Shaping a minibinder against FliW

An arginine on one strand of FliW, a flagellar assembly factor from Kineococcus, places a positive charge at the edge of a largely nonpolar site made of strands and loops. FliW is the target here, and the binder is a helical protein of 72 residues. All structures and binding effects below come from computation, not measurement.

Target sequence: MTDLSVTTRAIEFVAPLMGFAEQTTFHLLPLDEEGTLSSLRAADGSGVRLVVVAPGRFFPDYAPRVDDEVVHALDLQDASEAVVLNVVNIGDDPATATVNLLAPIVVNQRTLRAAQVVLAGTELPLRAPLLVA

Starting binder: MPKEVLLRLKIALILAREAGYSPEKRLEAAAALYAMESSGEGRVTREQIREYAEEIKRDPELRRFVEEALRQ

That arginine is the target's R49. Replacements are always in the binder, and each variant is built from and compared with the template, the best design so far.

What is the expected binding outcome of L7M with L15W, relative to the template?

Prediction: Likely much impaired. Both positions are in helix 1, where L7 rests against the target's R57 and F58, and L15 against its L37, V88 and I90. The variant has no reliable docked arrangement, so its new contacts are unknown. Tryptophan may be too bulky for the space leucine fills, though the flexible methionine could also contribute.

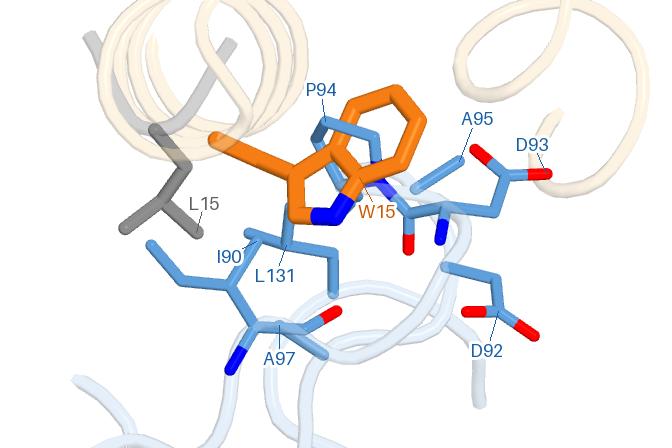
L15W laid onto the earlier design's pose near target I90, P94 and A97, with the old side chain gray, the new one orange and target residues blue. These views use one predicted model apiece and draw its polar contacts as dashes; a bond that most other predictions lack is treated as absent in the text.

How do I11V, A12H, R17S and E18K together affect the thermodynamic favourability of binding?

Prediction: It goes down sharply. In the template, I11 lies among the target's T36, L37, F58 and L131, while E18 forms a salt bridge and a backbone hydrogen bond with target R49. A12 and R17 only graze the target. The variant cannot be placed with confidence. Lysine facing arginine is a plausible cause, as is the smaller valine, but their effects are not separated.

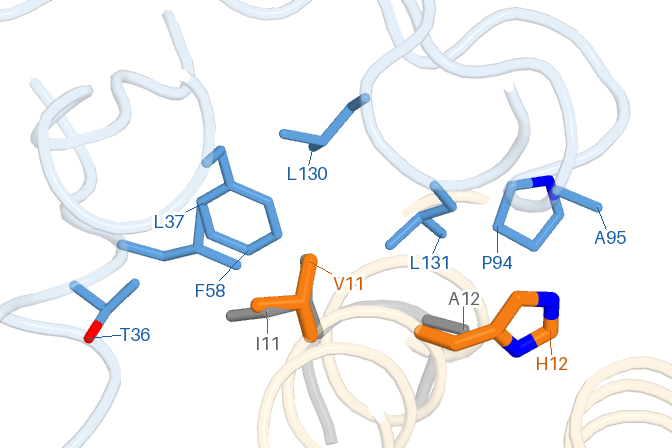
I11V and A12H, with target T36, L37, F58, P94 and L131.

Does the variant with L15A and R17Y show enhanced affinity over the template?

Prediction: No, greatly diminished. Alanine lacks the reach that lets L15 meet the target's L37, V88 and I90, and tyrosine replaces an arginine that only brushes target L31. No dependable binding position emerges. Losing the leucine's nonpolar surface seems the likelier problem.

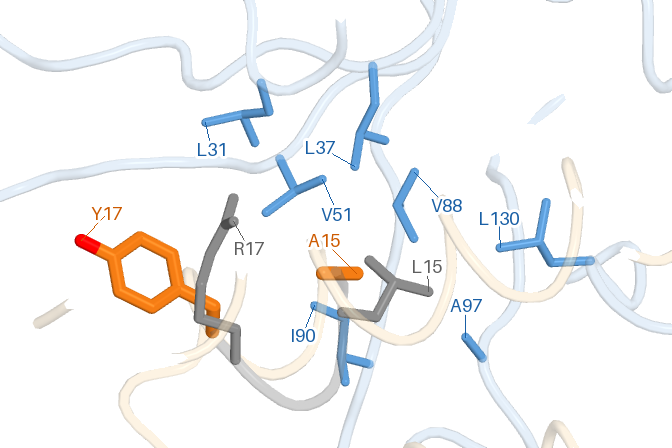
L15A and R17Y, with target L31, L37, V88 and I90.

Report the expected binding outcome of I11Q with Y21E.

Prediction: Likely far weaker than the template. Glutamine brings a polar amide to I11's mostly nonpolar surroundings. In the loop after helix 1, glutamate replaces a tyrosine that lies on the target's P94 and hydrogen-bonds to the backbone of its D92. The docking becomes uncertain, perhaps because both positions lose hydrophobic contact and the glutamate sits near an acidic residue.

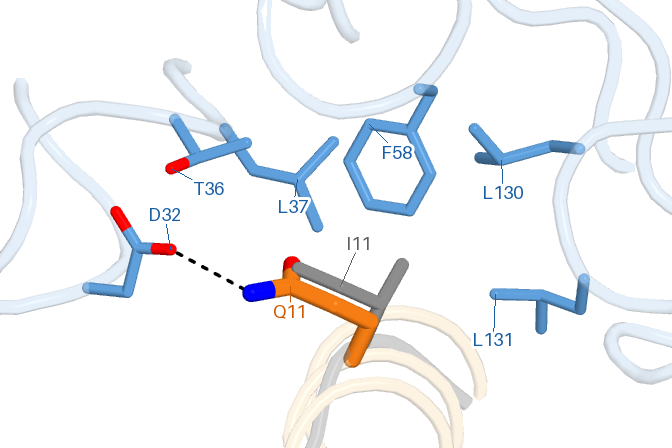
I11Q, with target T36, L37, F58 and L131.

What happens to the favourability of binding with L7A, L15A, L33M and M36N?

Prediction: It drops steeply. The alanines shorten two contacting leucines in helix 1. In helix 2, L33 meets the target's L131, and M36 lightly touches its A95 and V132. The variant finds no convincing fit. Stripping nonpolar surface from several places could explain this, and L15A is shared with an earlier setback.

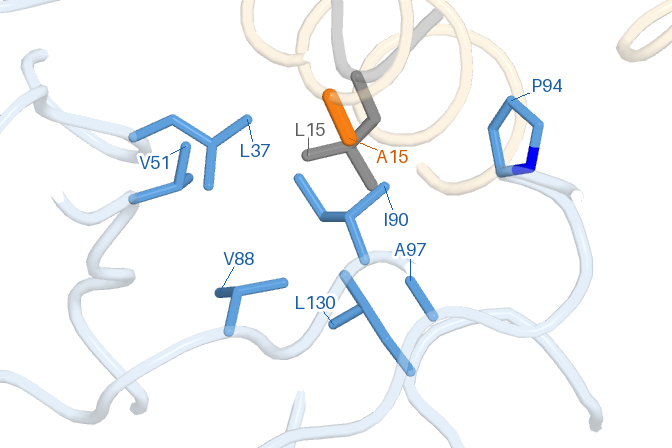
L15A, with target L37, V88, I90 and A97.

Is affinity enhanced by L15Y, R17E, Y21K and L33V?

Prediction: No, it is much diminished. Tyrosine adds a ring and hydroxyl where L15 meets aliphatic side chains, and lysine removes the ring lying on target P94. R17E reverses a peripheral charge, while L33V shortens the side chain beside target L131. With no trustworthy model of the complex, the loss cannot be assigned, although position 15 is again involved.

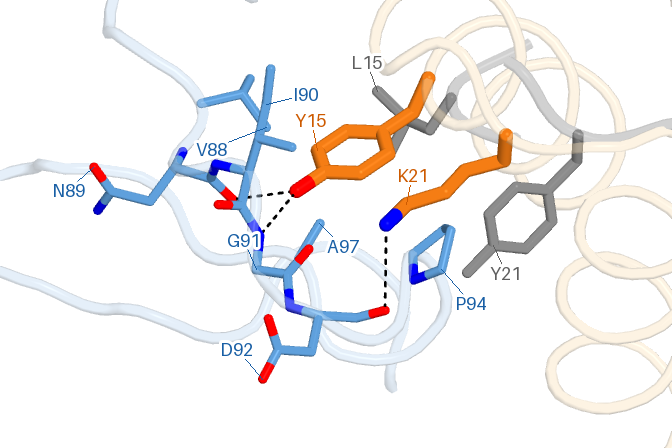
L15Y and Y21K, with target V88, I90, D92 and P94.

How is the variant with R8V and I11W expected to bind relative to the template?

Prediction: Likely much more weakly. R8 and I11 both contact the target's L131 from helix 1, and the variant's placement is unresolved. Valine may be too short to stand in for the arginine's long stem, while tryptophan may crowd the space between target L37 and F58.

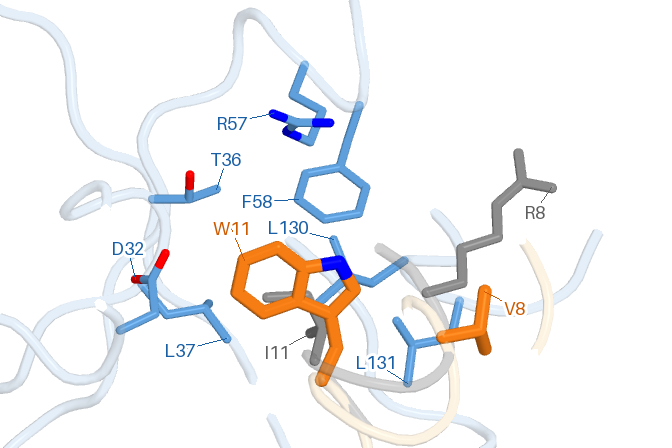
I11W and R8V, with target T36, L37, F58 and L131.

How is the favourability of binding affected by I11Y, L15K, A16G and R17L?

Prediction: It goes down a long way. The central I11 and L15 give way to a large ring and a charged chain, A16 loses the methyl that meets target P94, and the peripheral R17 becomes nonpolar. No secure docking results. Crowding at position 11 and the cost of burying lysine at 15 are reasonable suspects.

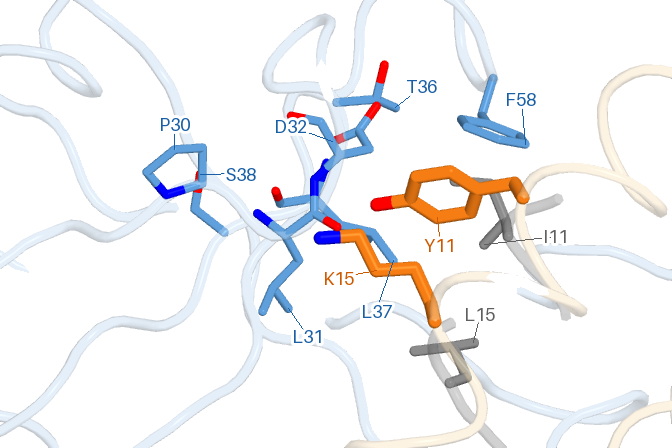
I11Y and L15K laid onto the earlier design's pose, with target L31, D32, T36, L37 and F58.

Does the variant with R8Y and A19V have higher affinity than the template?

Prediction: No, far lower. Tyrosine replaces the flexible arginine against target L131, and valine enlarges an alanine that just reaches target I90. The binder's position becomes uncertain, and the old contacts do not show why. Both variants altering R8 fare badly, though neither changes it alone.

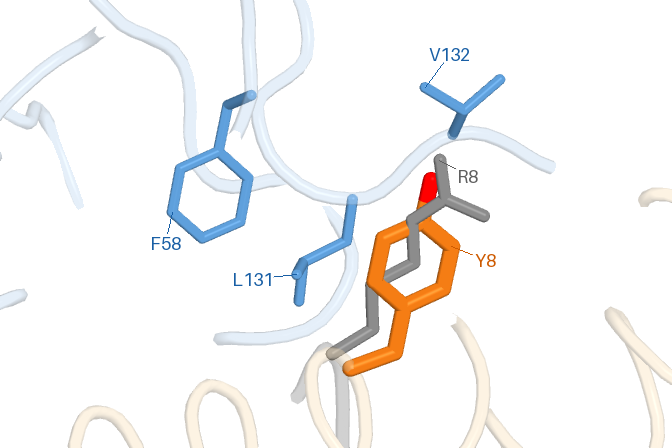
R8Y, with target F58, L131 and V132.

Report the expected effect of L7N with Y21V on binding.

Prediction: Likely impaired. Asparagine is a polar substitute for the leucine against target R57 and F58. Valine has neither the ring that Y21 lays on target P94 nor its hydroxyl. The complex is not reliably modelled, possibly because the grip loosens at both ends of helix 1.

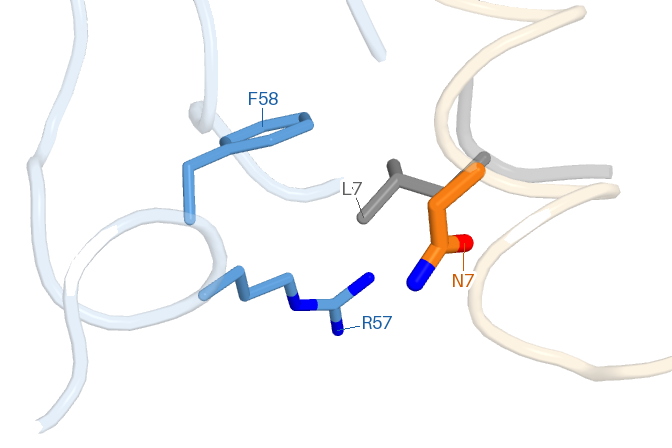
L7N, with target R57 and F58.

What do I14L and E18D do to the thermodynamic favourability of binding?

Prediction: It goes down. I14 sits against the target's L31, D32 and L37, and E18 touches its L31 and V51 while pairing with R49. Both replacements preserve chemical character, yet no clear docking remains. Geometry may matter here, since leucine branches differently and aspartate holds its charge on a shorter arm.

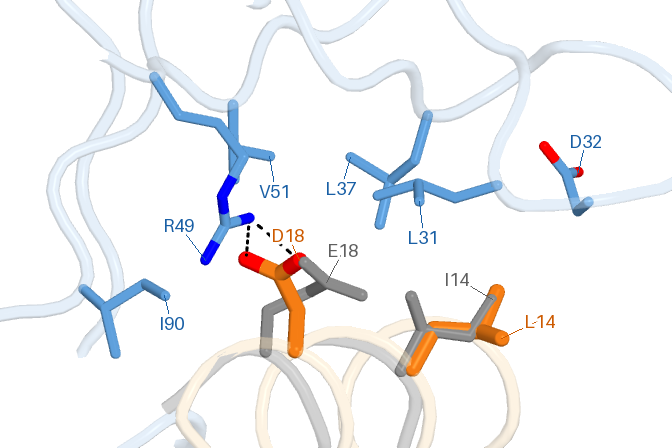
E18D and I14L, with target L31, L37, R49 and V51.

Is affinity enhanced in the variant with A19E and Y21V?

Prediction: No, diminished. Glutamate puts a charge at the end of helix 1 near target I90, and valine again removes the ring from target P94. The binding arrangement is left in doubt. Two weaker variants now share Y21V, which suggests, without proving, that the ring matters.

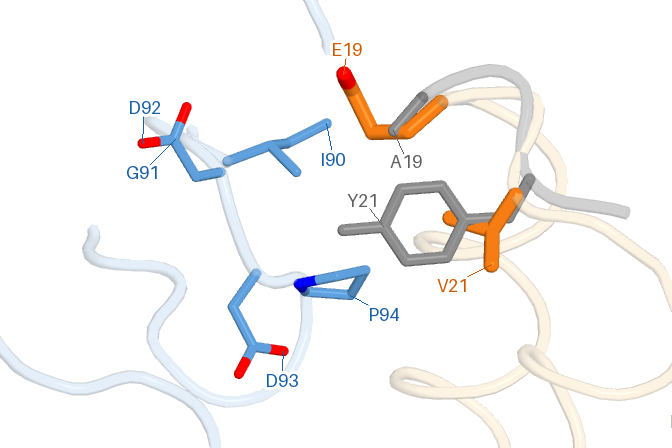
Y21V and A19E, with target I90, D92 and P94.

What binding outcome is expected from L33V with G42A?

Prediction: Likely greatly improved. V33 keeps the old leucine's contact with target L131 and adds target A95, which the binder's M36 now also presses against. The loop residue A42 grazes target V132, where glycine had no steady contact. The smaller valine may let helix 2 settle closer, and alanine may steady the loop. L33V also appeared in a much weaker variant, where its companions may have been responsible. This pair is carried into the template.

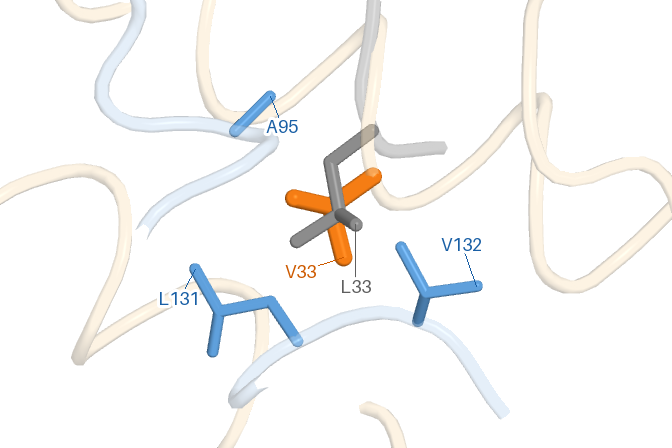
L33V, with target A95, L131 and V132.

How is the favourability of binding affected by E37L and T45S?

Prediction: It goes up. In helix 2, E37 only skims target A133, whereas the new leucine lies against target V132. The binder's R8 gains contact with target F58 and a hydrogen bond to the backbone of target L131, although M36 loses its hold on target A95. Loop position 45 has no steady contact before or after, so the nonpolar pairing of leucine and valine is the likelier explanation. Both replacements join the template.

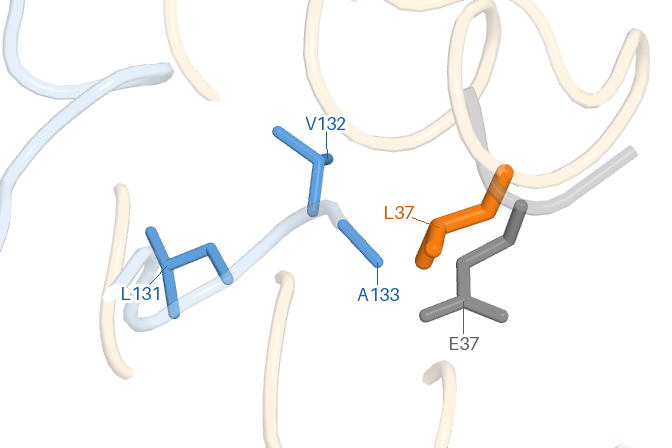
E37L, with target L131, V132 and A133.

Does the variant with K3P, L13I, Y21F and Y52K show enhanced affinity?

Prediction: Yes, enhanced. F21 keeps a ring on target P94 but gives up the hydrogen bond to the backbone of target D92, and the binder's M36 regains target A95. Positions 3 and 13 in helix 1 and 52 in helix 3 make no lasting target contact in either form. The contacts do not clearly explain the gain, but the hydroxyl appears dispensable here. All four replacements are kept.

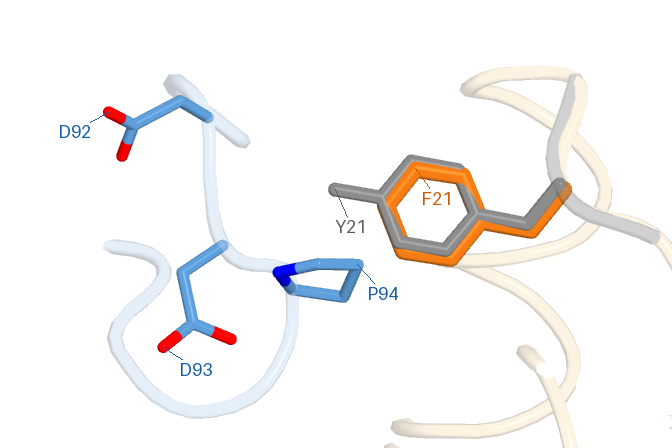
Y21F, with target D92, D93 and P94.

Report the expected binding outcome of I14T with A16G.

Prediction: Likely comparable to the template. Threonine keeps I14's contact with target L37 but loses target L31, and glycine only brushes the target P94 that A16 rests on. The binder's A19 and A29 gain contact with target I90 and P94, respectively, while K10 loses a salt bridge to target D32 and M36 slips from target A95. Gains and losses may cancel, and the template is unchanged.

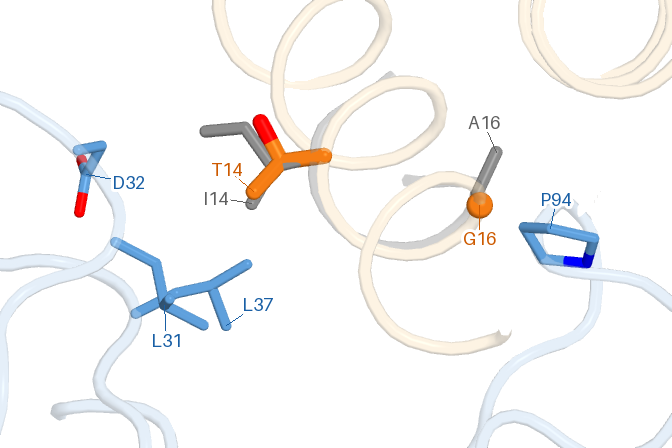
I14T and A16G, with target L31, L37 and P94.

The best design overall carries K3P, L13I, Y21F, L33V, E37L, G42A, T45S and Y52K. It is predicted to bind far better than the start, with a confidently modelled interface.

Final binder: MPPEVLLRLKIAIILAREAGFSPEKRLEAAAAVYAMLSSGEARVSREQIREKAEEIKRDPELRRFVEEALRQ

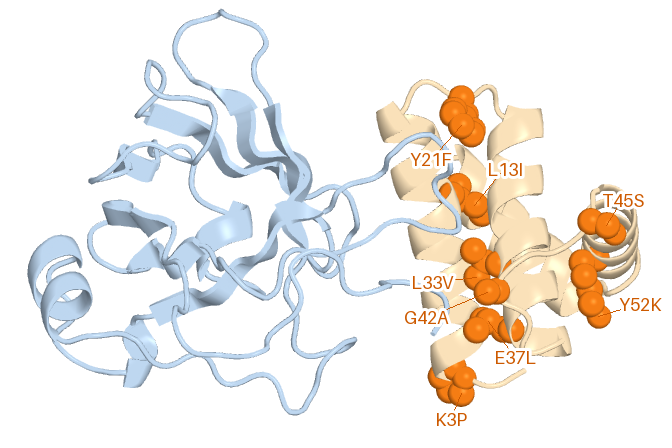
The whole final complex, with the target pale blue, the binder pale orange and side chains that differ from the start as orange spheres.

The predictions favor a helix 1 with medium-sized aliphatic side chains: L7 against target F58, I11 between target L37, F58 and L131, and L15 against target L37, V88 and I90. Around these, binder E18 pairs with target R49, K10 with target D32 and E34, and R8 reaches target F58 and L131. Position 21 suits an aromatic ring on target P94, while helix 2 does best with nonpolar V33, M36 and L37 covering target A95, L131 and V132. Positions 14 and 16 tolerate smaller residues, at least as the threonine and glycine pair.

Because replacements always come in groups, the cautions are inferences. The predictions argue against shrinking, enlarging or adding polarity at positions 11 and 15, replacing L7 or R8, shortening E18 or reversing its charge, and removing the ring at position 21.